The binding site on this GAF domain-containing protein poses a mixed chemical problem: a nonpolar patch and an exposed strand edge lie among charged side chains. A binder, here a nanobody, has to cover the patch while giving the polar groups partners or access to water. Every structure and binding outcome below is computed, not measured.

Target sequence: MASVAAVLYDRMDDVSFCGFYRVTEPDELVIGPYQGPVGCLRIAFGRGVCGAAAKETRSVLVPDVHAFPGHIACDASSRSELVVPVISGDGTLLAVLDLDSRSPARFDEHDQTELEALLRQVFS

Starting nanobody: QVQLVESGGGLVQTGGSLRLSCAASGRTSSIYYMGWFRQAPGKEREFVSSIFLINGITFYANSVKGRFTISRDNAKNTVYLQMNSLKAEDTAVYYCAALESPYFSPFRAEDYDYWGQGTQVTVSS

This is the structural model for those sequences.
Amino acid sequence: MASVAAVLYDRMDDVSFCGFYRVTEPDELVIGPYQGPVGCLRIAFGRGVCGAAAKETRSVLVPDVHAFPGHIACDASSRSELVVPVISGDGTLLAVLDLDSRSPARFDEHDQTELEALLRQVFS
Amino acid sequence: QVQLVESGGGLVQTGGSLRLSCAASGRTSSIYYMGWFRQAPGKEREFVSSIFLINGITFYANSVKGRFTISRDNAKNTVYLQMNSLKAEDTAVYYCAALESPYFSPFRAEDYDYWGQGTQVTVSS
Repeated sequence: MASVAAVLYDRMDDVSFCGFYRVTEPDELVIGPYQGPVGCLRIAFGRGVCGAAAKETRSVLVPDVHAFPGHIACDASSRSELVVPVISGDGTLLAVLDLDSRSPARFDEHDQTELEALLRQVFS
Repeated sequence: QVQLVESGGGLVQTGGSLRLSCAASGRTSSIYYMGWFRQAPGKEREFVSSIFLINGITFYANSVKGRFTISRDNAKNTVYLQMNSLKAEDTAVYYCAALESPYFSPFRAEDYDYWGQGTQVTVSS
């Protein structure tokens, strides 16, 4: 996890946060290895973008946080976000990978597809 | 509920253009994305383009960037796909789709809630 976060943060332009939130209890994410400013430490399943991705076990995209009036971000400077679930070879949710940018619409279909493939290869 | 009706498909030569339309009706105020997917024979349905209806942010598959443009007319609840510089590999049934969830990614067909019947696009050389 730590090396993946560091490599992605270094290689992806315009990313302000890159980190993992780990499943340590049945309905809770806890901050794992990350790059960028300090974020939320604990996130309940179903809360926010990371919580939604964990609850649904699906990738979640927020193209512009300013267009979502009820959106709660751990970093007030974040404008867009992509969260990708980390699933083990047996189908167990291990974590979510969270990417934030200060630019709106930073993340696209190619980013999501490549990250999903990477996480399957590394964590299966 | 939401109904989606596509139009504008047809037969065109390589290098040509087509414009697809998708009219949405019913309970459209809850829709966050509208988009286009396509399915060639023997292949899975693949993402083409989508538009975030709140502020008009657009997304494209890499295979169509620079050739296809998605747009909308909010007054008519209609989205369009302008397809330029068409290639043989663009031959497929094109489906309009609508997504009600603000959090699901607009790139995965299984996350979309409503689908049109599809319109055939055939590009011949």

Numbering runs sequentially along each chain and follows no antibody scheme. The nanobody's CDR2 loop covers target Pro63 and Ala67, CDR3 lies along target Arg58 through Leu61, and the framework meets target Asp108 through His110. Each step mutates the incumbent, the best nanobody so far, so mutated positions always belong to the binder.

## Step 1: Position 102

In CDR3, Pro102 rests against target Phe68. Does Pro102 to Ile impair binding?

Result: No, predicted binding improves, and Ile102 is carried forward. It keeps target Phe68 and adds target Pro69, although binder Phe52 loses touch with that phenylalanine. The branched side chain probably covers more of this nonpolar loop.

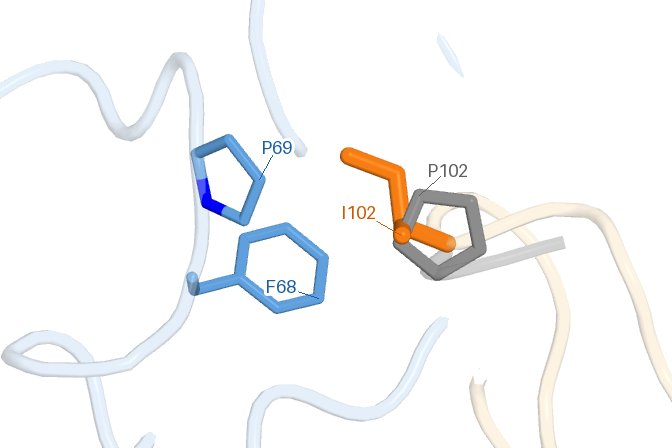
Pro102 to Ile beside target Phe68 and Pro69, with the old side chain gray, the new one orange and target residues blue. Only one of the repeated predictions is pictured each time, with dashes for its possible hydrogen bonds; the discussion ignores those that don't recur across predictions.

## Step 2: Positions 103 and 106

In CDR3, Tyr103 touches target Ala52, and Pro106 touches target Leu61. Before I order Tyr103 to Met with Pro106 to Phe, does the pair hurt binding?

Result: Yes, predicted binding suffers badly, and the incumbent stays. No reliable bound arrangement emerges, so there are no new contacts to read. Replacing proline with a bulky ring may disturb the loop, but neither mutation is tested alone.

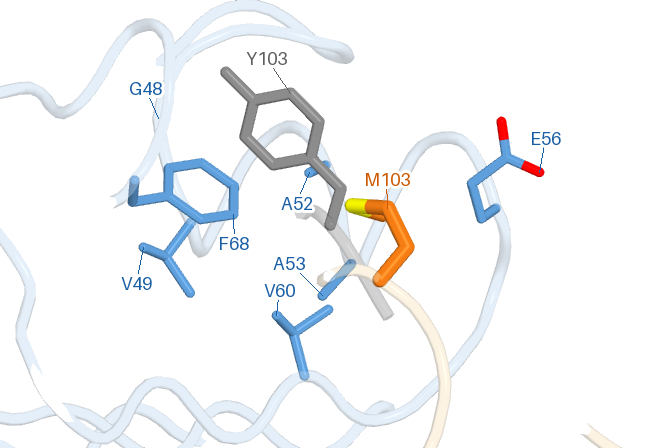
Tyr103 to Met among target Val49, Ala52, Val60 and Phe68.

## Step 3: Positions 33 and 102

Tyr33 in CDR1 meets target Pro63, while Ile102 covers target Phe68 and Pro69. Does binding get worse or better with Tyr33 to Met and Ile102 to Met?

Result: Much worse, according to the prediction, which cannot place the variant confidently. Methionine is nonpolar, but two flexible chains may define this surface less well than a ring and a branched chain.

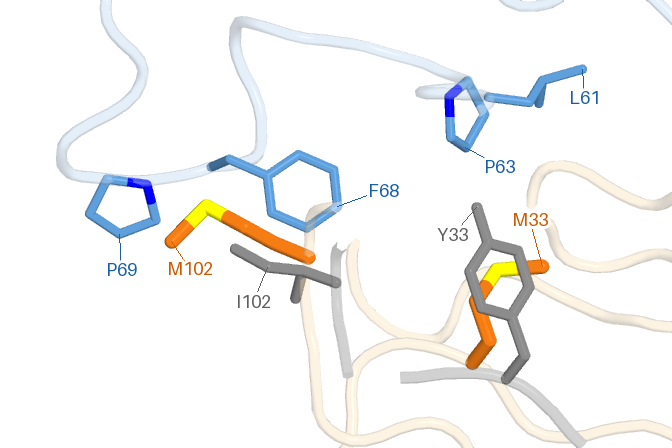
Ile102 to Met and Tyr33 to Met near target Pro63, Phe68 and Pro69.

## Step 4: Positions 103, 106, 107 and 110

Tyr103 contacts target Ala52, and Pro106 target Leu61. Further along CDR3, Phe107 nestles among target Leu61, Asp108, Glu109 and Gln112, while Glu110 grazes target Arg58. Do Tyr103 to Gln, Pro106 to Leu, Phe107 to Tyr and Glu110 to Gln impair binding?

Result: Yes, modelled binding is severely impaired, with no dependable complex. Added polarity at 103 and 107, or a looser backbone at 106, could be responsible.

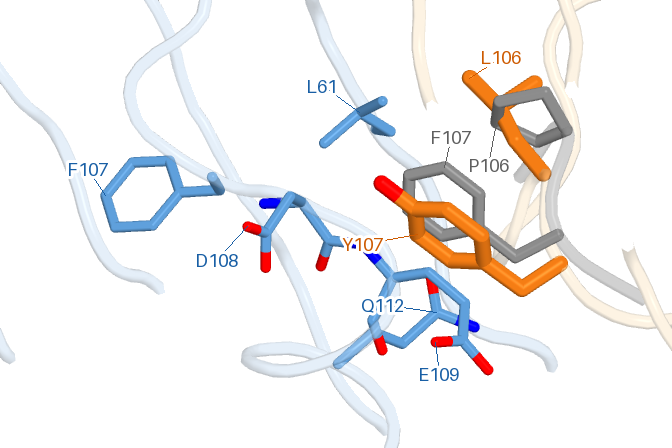
Phe107 to Tyr and Pro106 to Leu, overlaid on the earlier pose near target Leu61 and Gln112.

## Step 5: Positions 57, 59, 105 and 111

In CDR2, Ile57 touches target Pro63 and Ala105, and Phe59 touches target Leu61, Pro63 and Asp108. In CDR3, Ser105 hydrogen-bonds to target Ser59 and Gln112, and Asp111 forms a salt bridge with target Arg58. Before I order Ile57 to Glu, Phe59 to Asn, Ser105 to Arg and Asp111 to Ser, do they hurt?

Result: Yes, computed binding suffers greatly, and the docking becomes uncertain. Polar replacements may cover the nonpolar patch poorly, and arginine may crowd the space serine fills.

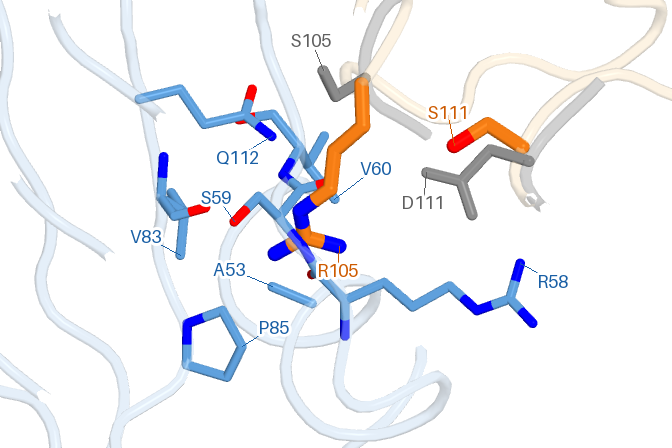
Ser105 to Arg and Asp111 to Ser, overlaid on the earlier pose near target Arg58, Ser59 and Gln112.

## Step 6: Position 107

Binder Phe107 lies against target Leu61, Asp108, Glu109 and Gln112. Is binding worse or better with Phe107 to Arg?

Result: Far worse, the prediction says, and no trustworthy placement remains. Nearby acids might seem to invite arginine, but this single mutation suggests that the spot needs a ring against leucine and the carbon portions of its polar neighbors.

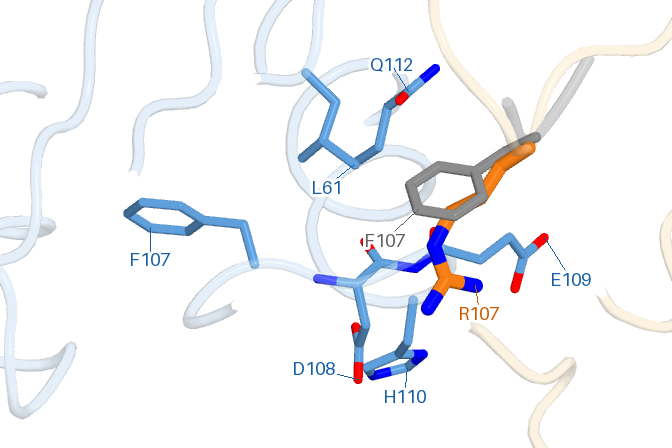
Phe107 to Arg, overlaid on the earlier pose among target Leu61, Asp108, Glu109 and Gln112.

## Step 7: Positions 33, 103, 104 and 108

Tyr33 meets target Pro63, Tyr103 target Ala52, and Phe104 target Glu56 and Arg58. Arg108, also in CDR3, pairs with target Glu109 and Glu116 and hydrogen-bonds to target Thr113. Do Tyr33 to Lys, Tyr103 to Asn, Phe104 to Leu and Arg108 to Asn impair binding?

Result: Yes, predicted binding falls sharply, leaving the interface unresolved. Lost salt bridges and reduced nonpolar cover are plausible causes, though no single mutation can be blamed.

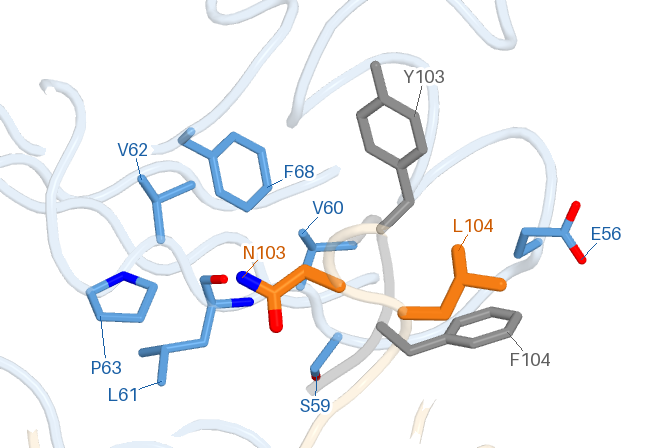
Tyr103 to Asn and Phe104 to Leu, overlaid on the earlier pose near target Glu56, Val60 and Phe68.

## Step 8: Positions 32, 33, 108 and 111

In CDR1, Tyr32 brushes target Pro69 and Tyr33 meets target Pro63. Arg108 pairs with target Glu109 and Glu116, and Asp111 with target Arg58. Before I order Tyr32 to Lys, Tyr33 to Lys, Arg108 to Met and Asp111 to Glu, will binding suffer?

Result: Yes, it is expected to suffer heavily, and no convincing complex forms. Lysines may suit the target's prolines poorly, and methionine cannot replace arginine's charge.

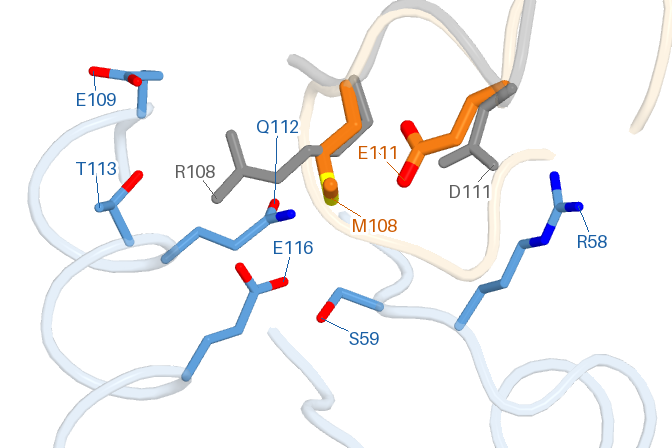
Arg108 to Met and Asp111 to Glu, overlaid on the earlier pose near target Arg58, Glu109 and Glu116.

## Step 9: Positions 104 and 111

Phe104 leans on target Glu56 and Arg58, and Asp111 makes a salt bridge to that same arginine. Does binding get worse or better with Phe104 to Leu and Asp111 to Tyr?

Result: Better, as predicted here, and both mutations join the incumbent. Leu104 keeps the same partners. Tyr111 lies against target Arg58 and Ser59 and hydrogen-bonds to the serine's backbone. Elsewhere, binder Phe52 regains target Phe68, and binder Tyr103 gains target Val49 and Val60. Broader packing appears to outweigh the lost salt bridge, with credit belonging to the pair.

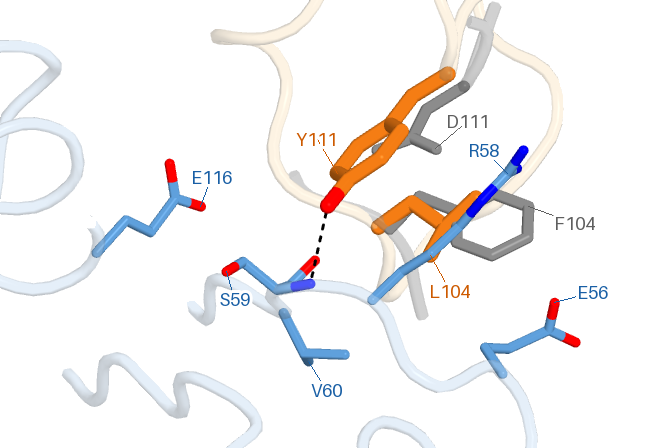
Phe104 to Leu and Asp111 to Tyr beside target Glu56, Arg58 and Ser59.

## Step 10: Positions 33, 52, 54 and 105

Tyr33 touches target Pro63. In CDR2, Phe52 spans target Pro63, Ala67 and Phe68, and Ile54 meets target Ala67. Ser105 bonds to target Ser59 and Gln112. Do Tyr33 to Asp, Phe52 to Leu, Ile54 to Leu and Ser105 to Gly impair binding?

Result: Yes, computed binding is strongly impaired, and the nanobody's position is uncertain. Losing two rings may uncover target Pro63, while glycine removes a hydroxyl and may loosen CDR3.

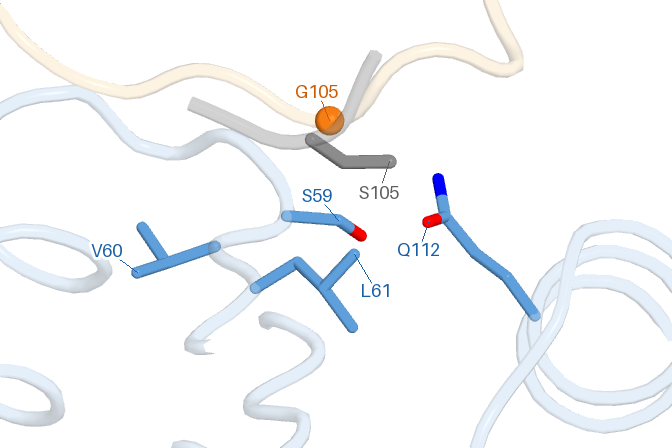
Ser105 to Gly, overlaid on the earlier pose near target Ser59 and Gln112.

## Step 11: Positions 59 and 106

Phe59 and Pro106 both press on target Leu61, with Phe59 also reaching target Pro63. Before Phe59 to Ile and Pro106 to Gly go on the order sheet, do they hurt binding?

Result: Yes, modelled binding suffers severely, with no credible docking. Both side chains shrink, probably exposing target Leu61, and glycine lacks proline's stiffness.

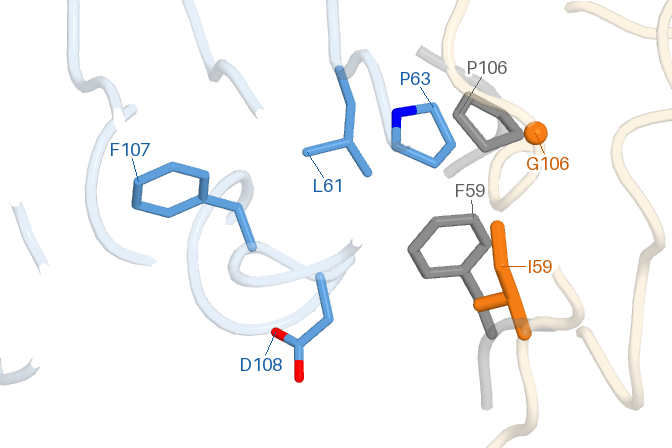
Phe59 to Ile and Pro106 to Gly around target Leu61 and Pro63.

## Step 12: Positions 54, 59, 107 and 108

Ile54 meets target Ala67, Phe59 and Phe107 share target Leu61, and Arg108 engages target Thr113 and Glu116. Is binding worse or better with Ile54 to Phe, Phe59 to Val, Phe107 to Asn and Arg108 to Gly?

Result: Much worse in the prediction, which settles on no reliable interface. Removing two rings from target Leu61, along with a salt bridge, is a likely explanation.

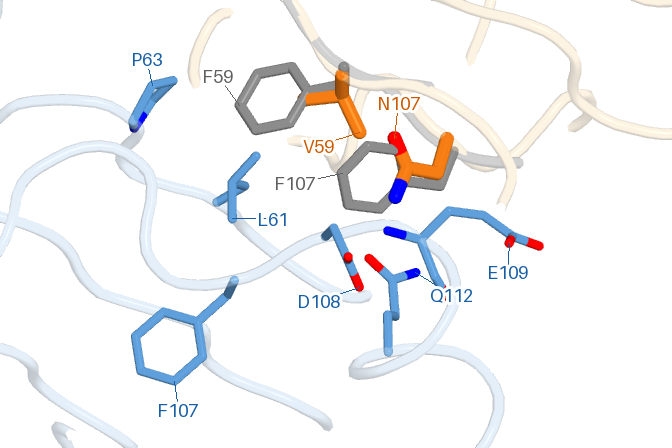
Phe107 to Asn and Phe59 to Val, overlaid on the earlier pose near target Leu61, Pro63 and Gln112.

## Step 13: Positions 31, 54, 55 and 103

Ile31 in CDR1 has no lasting target contact. Ile54 touches target Ala67, and Asn55 hydrogen-bonds to target Asp64. Tyr103 contacts target Val49, Ala52, Val60 and Phe68 and pairs its backbone with target Leu61. Do Ile31 to Thr, Ile54 to Pro, Asn55 to Leu and Tyr103 to Met impair binding?

Result: No, they improve predicted binding, and all four are kept. Thr31 still lacks a steady partner, Pro54 only skims target Ala67, and Leu55 rests on target Asp64 and Ala67. Met103 retains tyrosine's contacts except target Ala52, while binder Ile57 loses target Ala105. Leucine's packing may help, but the contacts do not clearly explain the gain. Methionine's acceptance here casts suspicion on Pro106 to Phe in step 2.

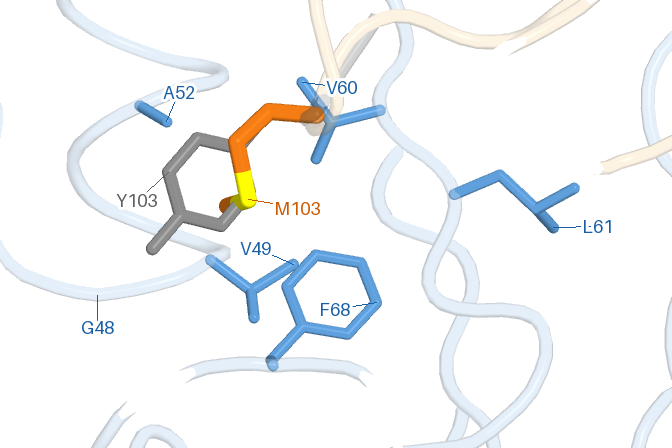
Tyr103 to Met among target Val49, Val60, Leu61 and Phe68.

## Step 14: Positions 104 and 107

Leu104 touches target Glu56 and Arg58, and Phe107 fills its niche beside target Leu61 and Gln112. Before I order Leu104 to Ile and Phe107 to Ile, do they hurt?

Result: Yes, predicted binding drops steeply, without a dependable bound structure. Nonpolar character alone seems insufficient: isoleucine branches nearer the backbone than leucine and lacks phenylalanine's flat face.

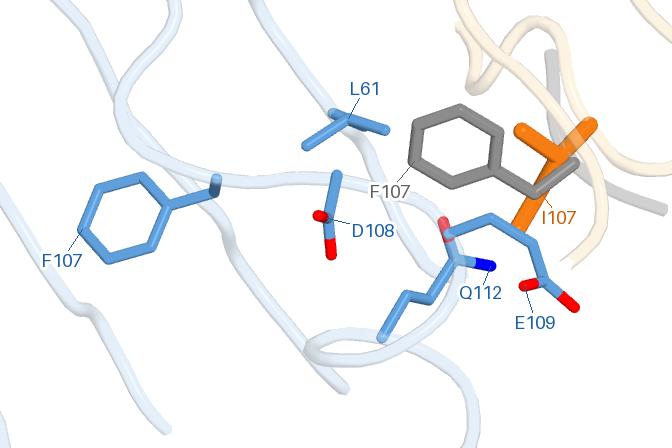
Phe107 to Ile among target Leu61, Asp108, Glu109 and Gln112.

## Step 15: Position 104

Leu104 sits against target Glu56 and Arg58. Does binding get worse or better with Leu104 to Tyr?

Result: Far worse, as modelled. Tyr104 keeps both partners and adds a hydrogen bond to target Glu56, but binder Met103 loses its backbone bond to target Leu61. Since phenylalanine fits here in earlier designs, accommodating the extra hydroxyl may be what pulls the loop off the strand.

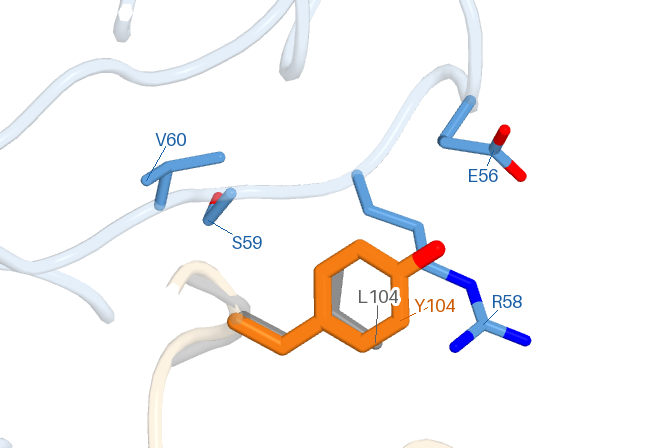
Leu104 to Tyr beside target Glu56 and Arg58.

## Step 16: Position 111

Tyr111 covers target Arg58 and Ser59 and bonds to the latter's backbone. Does Tyr111 to Gln impair binding?

Result: Yes, computed binding is greatly impaired. Gln111 touches and hydrogen-bonds to target Arg58 but misses target Ser59. Binder Leu104 loses both partners, and binder Met103 loses its backbone bond. The ring apparently helps brace this version of CDR3.

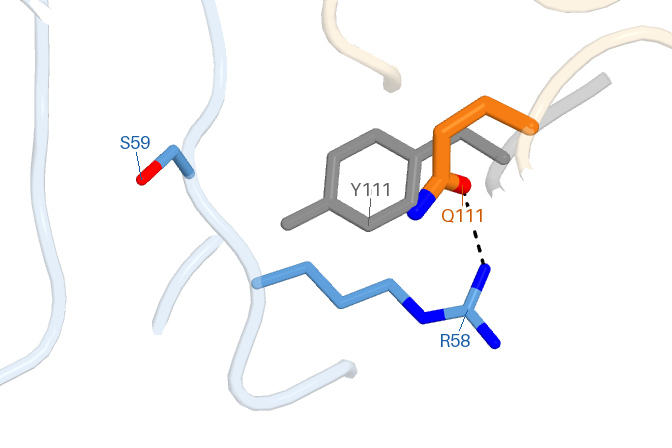
Tyr111 to Gln beside target Arg58 and Ser59.

## Step 17: Positions 59, 102, 105 and 110

Phe59 covers target Leu61 and Pro63, and Ile102 meets target Phe68. Ser105 bonds to target Ser59 and Gln112, while Glu110 grazes target Arg58. Before I order Phe59 to Ile, Ile102 to Met, Ser105 to Gly and Glu110 to Gly, do they hurt binding?

Result: Yes, predicted binding suffers badly, and placement is unreliable. Two glycines may slacken CDR3 while the other mutations disturb packing.

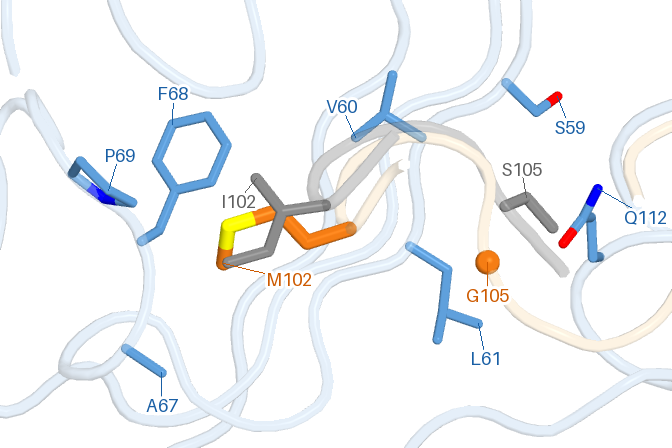
Ile102 to Met and Ser105 to Gly near target Ser59, Phe68 and Gln112.

## What this target wants

The best design is the incumbent from step 13, predicted to bind far better than the start, with a confidently modelled interface. It carries Ile31 to Thr, Ile54 to Pro, Asn55 to Leu, Pro102 to Ile, Tyr103 to Met, Phe104 to Leu and Asp111 to Tyr.

Final nanobody: QVQLVESGGGLVQTGGSLRLSCAASGRTSSTYYMGWFRQAPGKEREFVSSIFLPLGITFYANSVKGRFTISRDNAKNTVYLQMNSLKAEDTAVYYCAALESIMLSPFRAEYYDYWGQGTQVTVSS

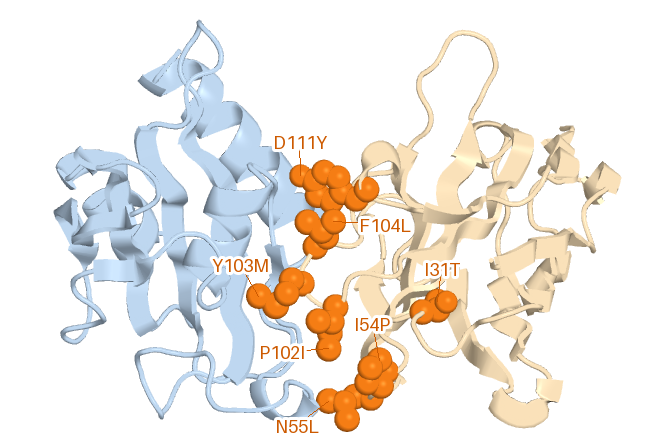
The final complex, with the target pale blue, the binder pale orange and side chains that differ from the start as orange spheres.

The predictions favor well-shaped nonpolar cover: binder Phe59, Pro106 and Phe107 around target Leu61, binder Phe52 and Ile57 on target Pro63, and binder Ile102 and Met103 against target Phe68. They also favor backbone pairing from binder positions 103 and 105 to target Leu61 and Ser59, with the small binder Ser105 also bonding to target Gln112.

At the charged rim, the favored design packs Leu55 against target Asp64, and Leu104 and Tyr111 against target Arg58. It keeps salt bridges from binder Lys65 to target Asp108 and from binder Arg108 to target Glu116.

The predictions argue most directly against arginine at binder position 107, tyrosine at 104 and glutamine at 111. Combined mutations also warn, less specifically, against shrinking Phe59, putting glycine into CDR3, or replacing Tyr33, Pro106 or Arg108. A new side-chain hydrogen bond appears to be a poor trade when it costs the backbone pairing.